Fitting a nanobody to a DM2 domain-containing protein

The site on this DM2 domain-containing protein posed a mixed chemical problem. Its helices displayed tryptophan, phenylalanine, isoleucine and methionine, with lysines and arginines close by, so a binder had to cover greasy surface while accommodating positive charge. No binding was measured: the structures were computed, and every outcome was inferred from them.

Target sequence: MHAPVQPSPELGAVVGNDRLPRSEVISKVWAYIKSNDLQNPENKREILADENLKKVFGKDKVTMFEMNKYISAHVKA

Starting nanobody: QVQLQESGGGLVQAGGSLRLSCAVSGITFSDSGFYWYRQAPGKQRELVAIILLDDFIDYADSAKGRFTISRDNTKNTVYLQMDNLKPEDTAVYYCNAEDDDGDYWGQGTQVTVSS

Predicted starting complex, target first:
């Protein structure tokens, strides 16, 4: 958690390619989602993936819990 | 077998505080994410606060600075501390849990804020 992790190339399109703490990676993805209005207005726990996030999630729609899991799969220590 | 039981709602005057609790059983609490939603009469249910793994926390704009979500893994309980309550906070508040197998909802607790 405290040690920096390396985002994958796909995740890097959202958070950049620098090594970052995992908590900062998650915060950056969340900031991206909010700034791009990617929450489903009908159910705000759901994220409607744009082109960049679709490459990370592998699908068009995920819950915030699933998002957290997919982000974890896209970082390396 | 999964049960989410909200409590702590009630009637409170504007400017007051309430602490909601959500007691959770039937899932692995420490591996779950938790949400508080609310639904006012005639409105769609809206997300209020989020606590996920690794203590990721976020709030709806309407809750920021006034509401605090927390969890106690030893008591398998999620909390929503609500301060500086306003009449527009009047709603049924729902606890929602999510794990790898699905998501689960409580039955809700009524919060009524009078002016």
């Amino acid at each position: 958690m405290h040690a920096p992790v390396q985002p994958s190339p796909e995740l890097g399109a959202v958070v950049g390619n620098d090594r970052l703490p995992r908590s900062e990676v998650i915060s950056k993805v969340w900031a991206y989602i909010k700034s791009n209005d990617l929450q489903n207005p009908e159910n705000k726990r759901e994220i409607l993936a744009d082109e960049n996030l679709k490459k990370v999630f592998g699908k068009d729609k995920v819950t915030m819990f699933e998002m957290n899991k997919y982000i974890s799969a896209h970082v390396k220590a | 077998q999964v049960q989410l039981q909200e409590s702590g709602g009630g009637l409170v005057q504007a400017g007051g505080s309430l602490r909601l609790s959500c007691a959770v059983s039937g899932i692995t609490f420490s591996d779950s994410g938790f949400y508080w939603y609310r639904q006012a009469p005639g409105k769609q249910r809206e997300l209020v606060a989020i606590i996920l793994l690794d203590d990721f926390i976020d709030y709806a704009d309407s809750a920021k600075g006034r509401f605090t979500i927390s969890r106690d893994n030893t008591k398998n309980t999620v909390y929503l501390q609500m301060d500086n309550l306003k009449p527009e906070d009047t709603a049924v508040y729902y606890c929602n849990a999510e794990d790898d197998d699905g998501d689960y909802w409580g039955q809700g607790t009524q919060v009524t804020v009078s002016s």

Residues are numbered sequentially along each chain, not by an antibody scheme. In the starting model, the binder's CDR2 lay against target Ile26, Trp30, Met64 and Phe65, while CDR3 reached target Arg45, Thr63, Phe65 and Lys69. Every change was made in the binder, and each candidate was built on the running best and compared with it.

1. Proline in place of Gly33 appeared to boost predicted binding. The CDR1 glycine had only grazed target Phe65, whereas the proline ring rested on both Met64 and Phe65, plausibly adding nonpolar contact while stiffening the loop. The pose shifted: binder Tyr35 lost its hydrogen bond to the target backbone, while the binder's Asp31 backbone and Tyr37 gained bonds to target Asn68 and Arg45, respectively. The proline was carried forward.

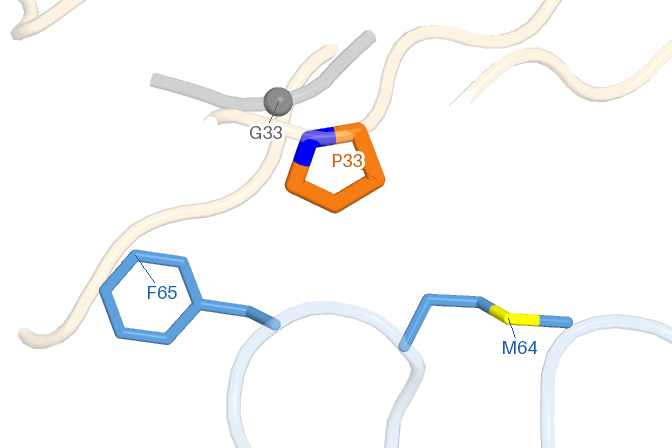
Proline in place of Gly33 beside target Met64 and Phe65, with the old residue gray, the new one orange and the target's residues blue. Each close-up shows one of several predicted models, with close polar atoms joined by dashes; the text goes by what most predictions agree on, which may be fewer bonds.

2. With valine in place of Ile50, binding was predicted to weaken. The CDR2 isoleucine had touched target Lys44, Arg45 and Met64. Valine, one carbon shorter, may not have spanned that gap, though the candidate could not be placed reliably. Ile50 stayed.

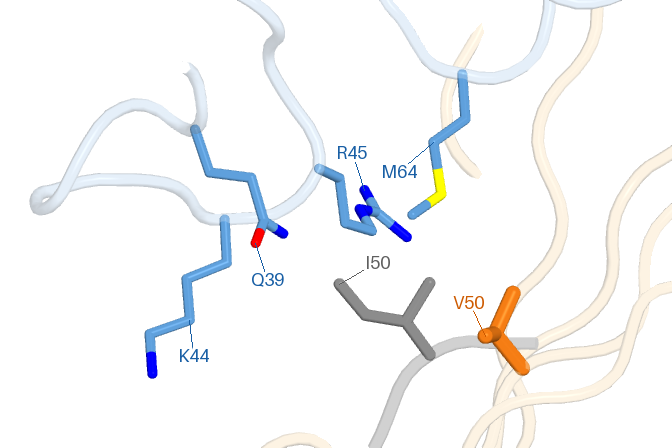
Valine in place of Ile50, near target Gln39, Lys44, Arg45 and Met64.

3. After glutamine was put in place of Asp58, the binder showed a loss in computed affinity. This CDR2 position kept its contact with target Trp30 and its hydrogen bond to Gln39, but lost salt bridges to Lys34 and Lys44. Binder Ile50 and Tyr59 also let go of target Lys44. The negative charge seemed to matter, and aspartate was retained.

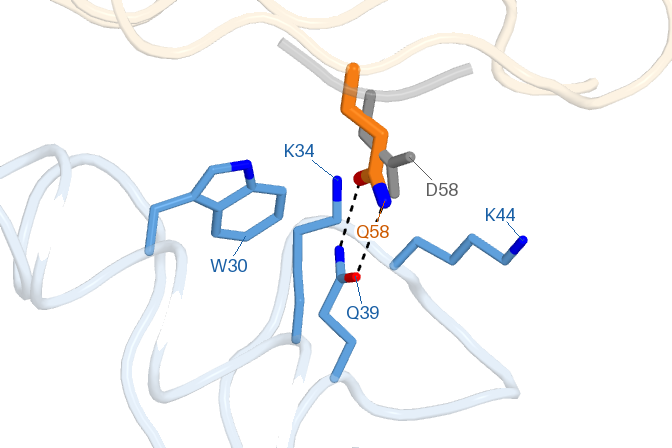
Glutamine in place of Asp58, with target Trp30, Lys34, Gln39 and Lys44.

4. Bearing arginine in place of Leu52, the binder was predicted to bind far less strongly. The CDR2 leucine had lain against target Asn68. No dependable pose emerged, but a long cation could have been crowded there or repelled by target Lys69. The change was dropped.

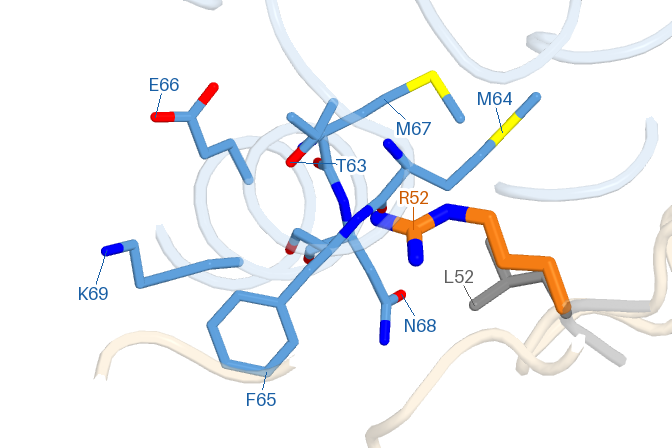
Arginine in place of Leu52, overlaid on the earlier pose beside target Thr63 through Lys69.

5. Introducing histidine in place of Tyr59 brought a decline in modelled binding. The tyrosine had bonded to target Lys44 through its backbone, which histidine shares, so that contact did not explain the result. The new pose was uncertain, and Tyr59 remained.

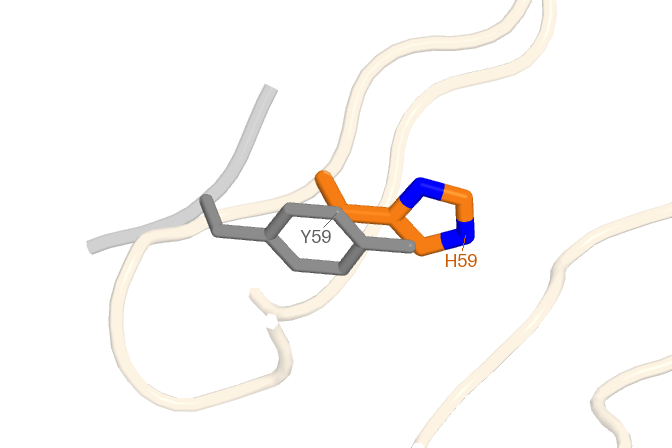
Histidine in place of Tyr59, with no target residue near enough to draw.

6. The binder with alanine in place of Pro33 and arginine in place of Asp58 was expected to bind far less avidly than the running best. It lacked the ring that had covered target Met64 and Phe65, and carried a positive charge where aspartate had paired with target Lys34 and Lys44. Either could have hurt, and there was no trustworthy pose to consult. Neither was kept.

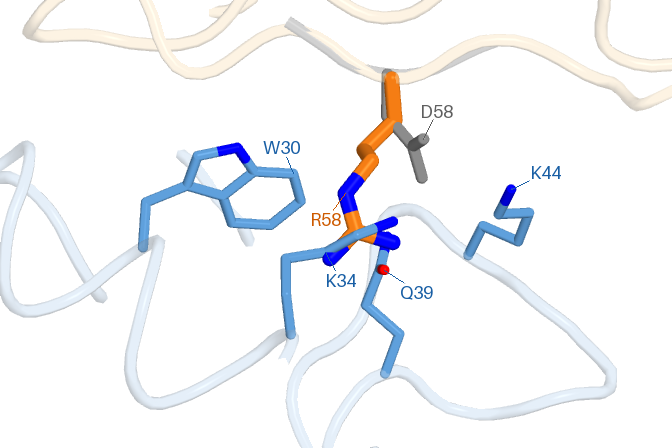
Arginine in place of Asp58, overlaid on the earlier pose with target Trp30, Lys34, Gln39 and Lys44.

7. Threonine in place of Ile57 appeared to compromise predicted binding. Isoleucine had only brushed target Trp30, and threonine made no lasting contact, so the effect was probably indirect. Binder Ile50 traded target Lys44 and Arg45 for Trp30, and binder Phe56 left target Met64. A new salt bridge from binder Asp54 to target Arg22 evidently did not compensate, and Ile57 stayed.

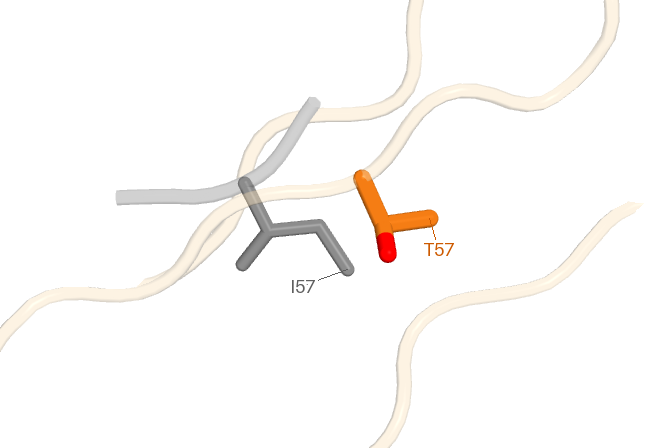
Threonine in place of Ile57, with no target residue within drawing range.

8. With aspartate in place of Phe56 and phenylalanine in place of Asp99, binding was predicted to weaken sharply. Phe56 had nestled among target Ile26, Trp30, Met64 and Met67, a poor home for a carboxylate, while Asp99 had merely skimmed target Phe65. Losing Phe56 was the likelier cause, but the changes were not separated and the pose was unresolved. Both were discarded.

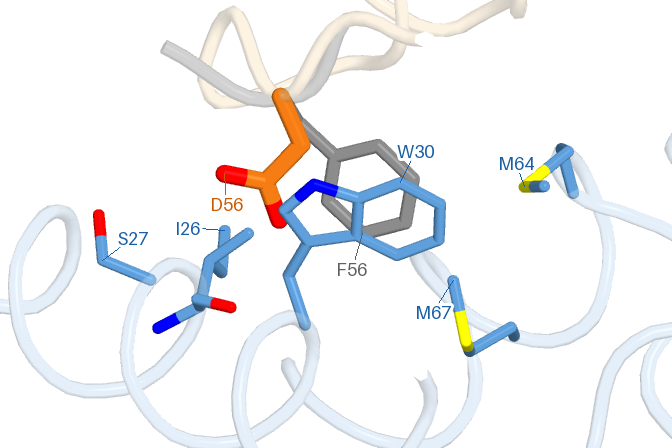
Aspartate in place of Phe56, overlaid on the earlier pose among target Ile26, Trp30, Met64 and Met67.

9. After aspartate was put in place of Tyr35, computed affinity fell. The CDR1 ring had lain against target Arg45. An acid might have paired with that arginine, yet no convincing pose formed, suggesting that the ring's broad surface was worth more than a charge. Tyrosine was retained.

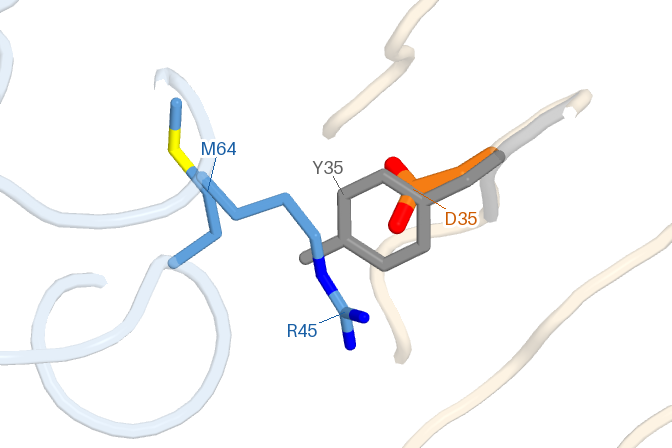
Aspartate in place of Tyr35, beside target Arg45 and Met64.

10. Bearing threonine in place of Phe56, the binder was predicted to bind less strongly. Its placement was uncertain, but a small polar side chain presumably could not cover target Ile26, Trp30, Met64 and Met67 as the phenyl ring had. This single change showed the value of Phe56, which stayed.

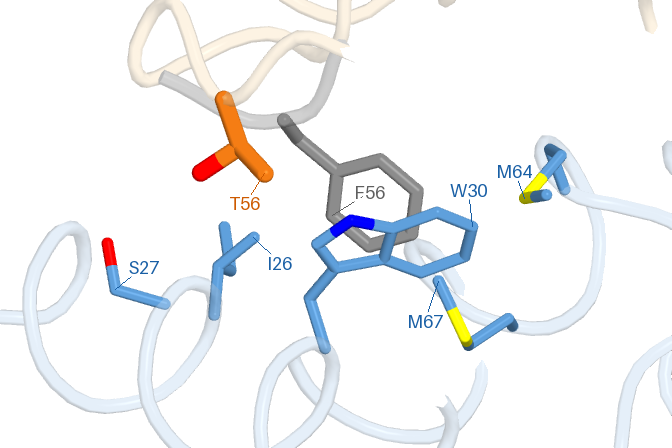
Threonine in place of Phe56, among target Ile26, Trp30, Met64 and Met67.

11. Introducing tryptophan in place of both Tyr35 and Ile57 brought a steep decline in modelled binding. The original residues had rested on target Arg45 and grazed target Trp30, respectively. Either indole may have been too bulky, though no reliable pose was available to show it. The pair was dropped.

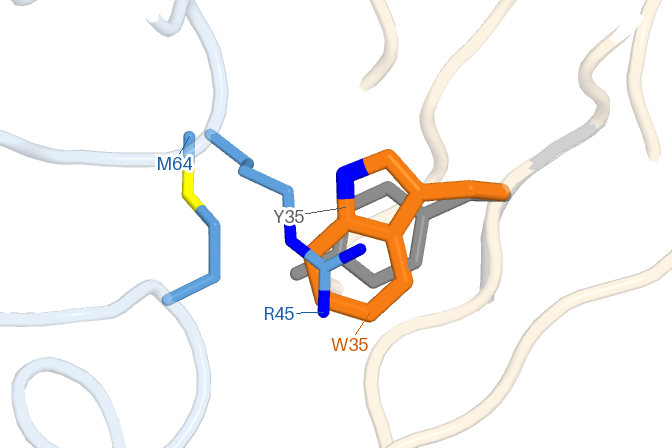
Tryptophan in place of Tyr35, overlaid on the earlier pose beside target Arg45 and Met64.

12. The binder with glycine in place of Asp55 was expected to bind less avidly than the running best. The aspartate had hydrogen-bonded to target Ser27, and the candidate found no settled pose. Glycine removed that side chain and may also have loosened CDR2, so the lost bond was not necessarily the cause. The change was set aside.

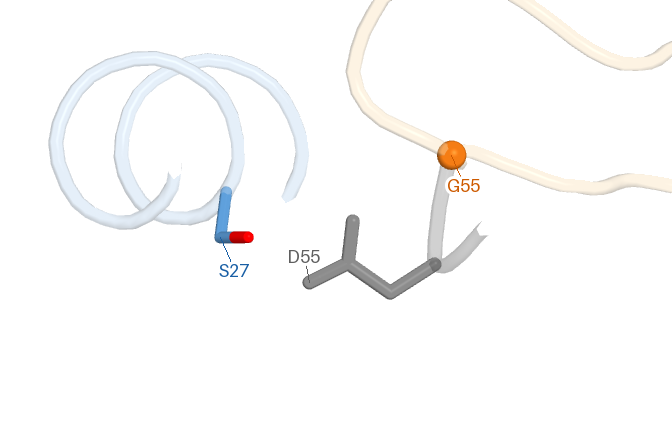
Glycine in place of Asp55, overlaid on the earlier pose near target Ser27.

13. Glycine in place of Asp31, together with aspartate in place of Glu98, appeared to compromise predicted binding severely. Asp31 had bonded to target Asn68 through its backbone. Glu98 in CDR3 had formed a salt bridge with target Arg45, hydrogen-bonded to Thr63 and leaned on Phe65. A shorter acid might have fallen short of those partners, but the pose was unclear and glycine could have contributed. Neither was kept.

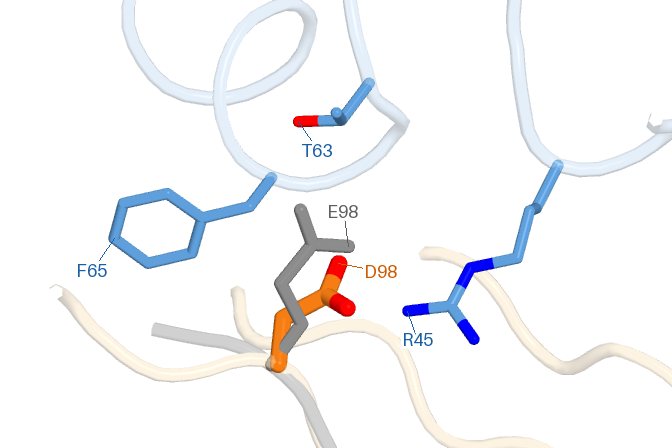
Aspartate in place of Glu98, overlaid on the earlier pose with target Arg45, Thr63 and Phe65.

14. With arginine in place of Asp99, binding was predicted to improve. Both side chains made only glancing contact with target Phe65, so the contacts offered no explanation. Relief of repulsion within the very acidic CDR3 was one possibility. Arg99 joined Pro33 in the running best.

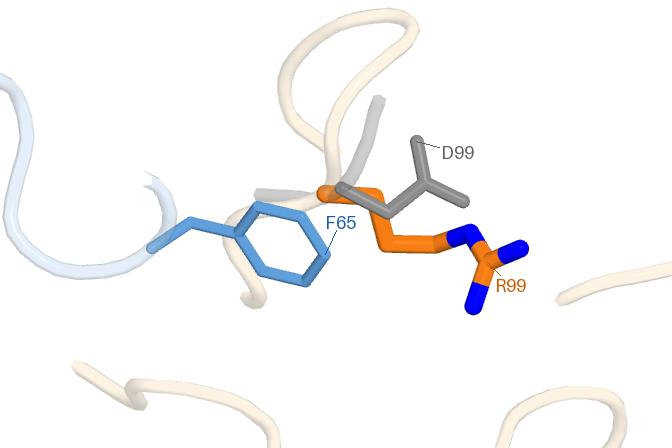
Arginine in place of Asp99, near target Phe65.

15. After glycine was put in place of Leu53, the binder showed a loss in computed affinity. The CDR2 leucine had met target Ile26, whereas glycine held no consistent contact, probably leaving that nonpolar surface less covered. Leu53 remained.

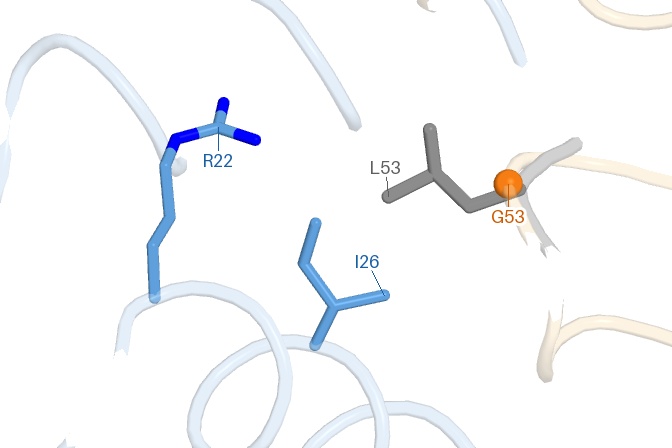
Glycine in place of Leu53, near target Arg22 and Ile26.

16. Bearing arginine in place of Asn96, the binder was predicted to bind far less strongly. The CDR3 asparagine had hydrogen-bonded to target Arg45. The candidate could not be positioned with confidence, plausibly because a large cation would have crowded and repelled that arginine. Asn96 stayed.

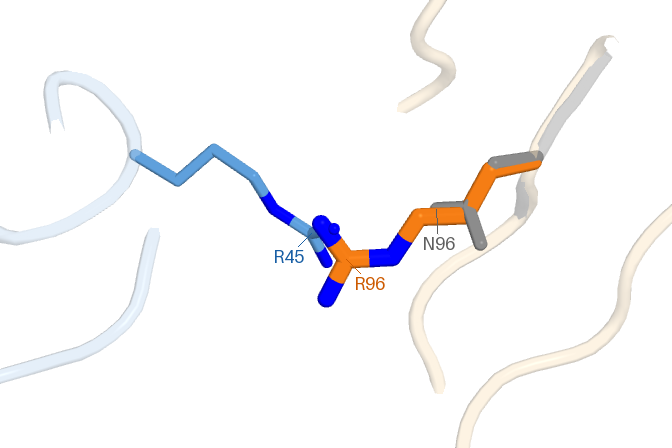
Arginine in place of Asn96, overlaid on the earlier pose beside target Arg45.

17. Introducing alanine in place of Pro33 and aspartate in place of Arg99 brought a decline in modelled binding. Alanine touched target Phe65 but not Met64, while position 99 stayed peripheral. The pose shifted, regaining several starting contacts and losing the bonds from binder Asp31 and Tyr37 to target Asn68 and Arg45. Since restoring Asp99 itself undid a gain, alanine's share was uncertain. Both changes were rejected.

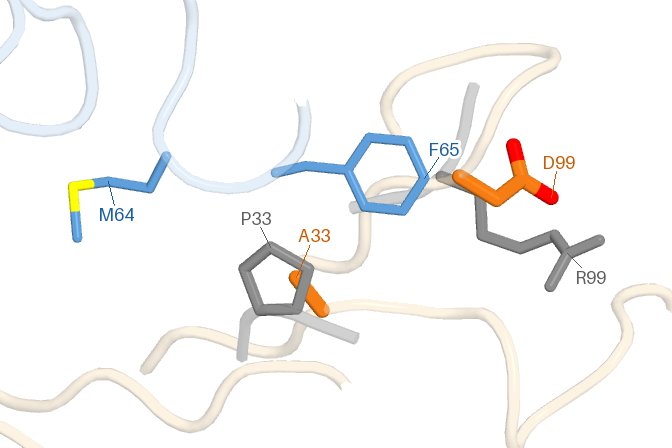
Alanine in place of Pro33 and aspartate in place of Arg99, with target Met64 and Phe65.

18. The binder with isoleucine in place of Tyr35 was expected to bind less avidly than the running best. Tyrosine had both pressed against target Arg45 and hydrogen-bonded to it, while isoleucine scarcely reached it. Binder Glu98 gained a bond to the backbone of target Met64, but hydrophobicity alone seemed no substitute for the phenol, and Tyr35 was retained.

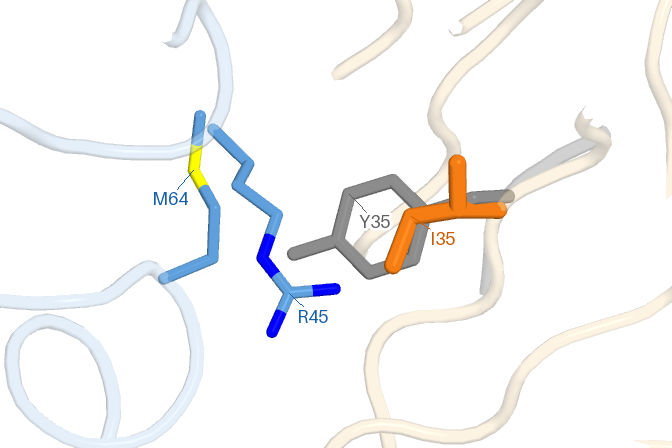
Isoleucine in place of Tyr35, beside target Arg45 and Met64.

19. Valine in place of Asp55, together with glutamate in place of Asp100, appeared to boost predicted binding greatly. Valine exchanged the hydrogen bond to target Ser27 for nonpolar contact with Ile26, so that bond was dispensable here. Glutamate kept the contact with target Phe65 and added a salt bridge to Lys69, perhaps through its longer reach. Neither change was tested alone, and both were carried forward.

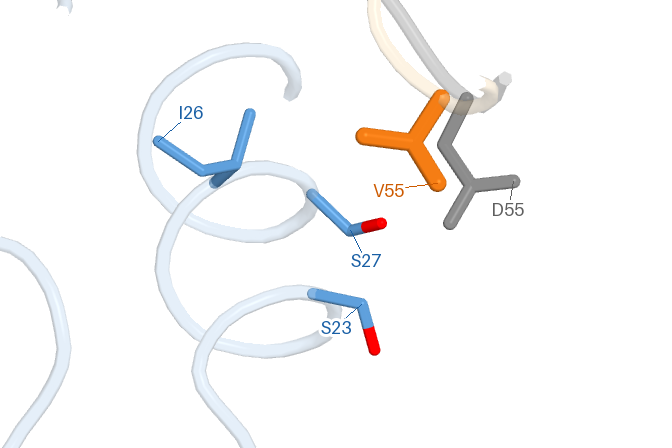
Valine in place of Asp55, near target Ser23, Ile26 and Ser27.

The best design overall was candidate 19, carrying Pro33, Val55, Arg99 and Glu100. It was predicted to bind far better than the starting nanobody, although its interface was modelled with only moderate confidence.

Final nanobody: QVQLQESGGGLVQAGGSLRLSCAVSGITFSDSPFYWYRQAPGKQRELVAIILLDVFIDYADSAKGRFTISRDNTKNTVYLQMDNLKPEDTAVYYCNAEREDGDYWGQGTQVTVSS

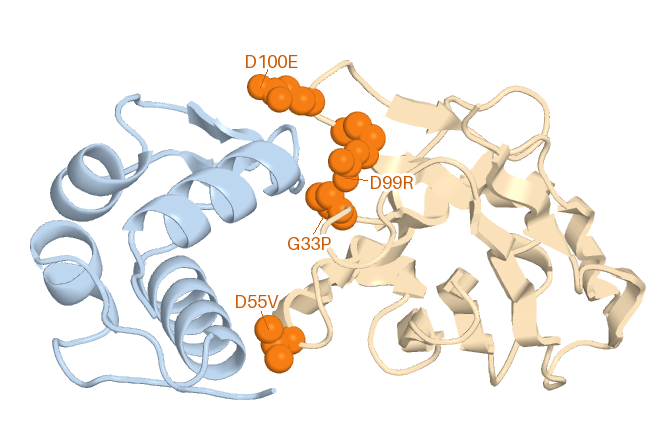
The whole final complex, with the target pale blue, the binder pale orange and the side chains that differ from the start as orange spheres.

The predictions favored nonpolar cover for the target's helices: binder Phe56 against target Trp30, Met64 and Met67, binder Pro33 against target Met64 and Phe65, and binder Leu53 against target Ile26. Around the basic residues they favored well-placed acids and hydrogen-bonding groups, with binder Asp58 facing target Lys44, and the binder's aromatic Tyr35 and probably its long Glu98 engaging target Arg45. Binder Val55 and Glu100, favored as a pair, extended both themes, while Arg99 helped for reasons the contacts left open. The predictions argued against shrinking the binder's CDR2 hydrophobes at 50, 53, 56 and 57, putting glycine at 55, giving up the tyrosines at 35 and 59, removing the charge at 58, or placing arginine at 52 or 96.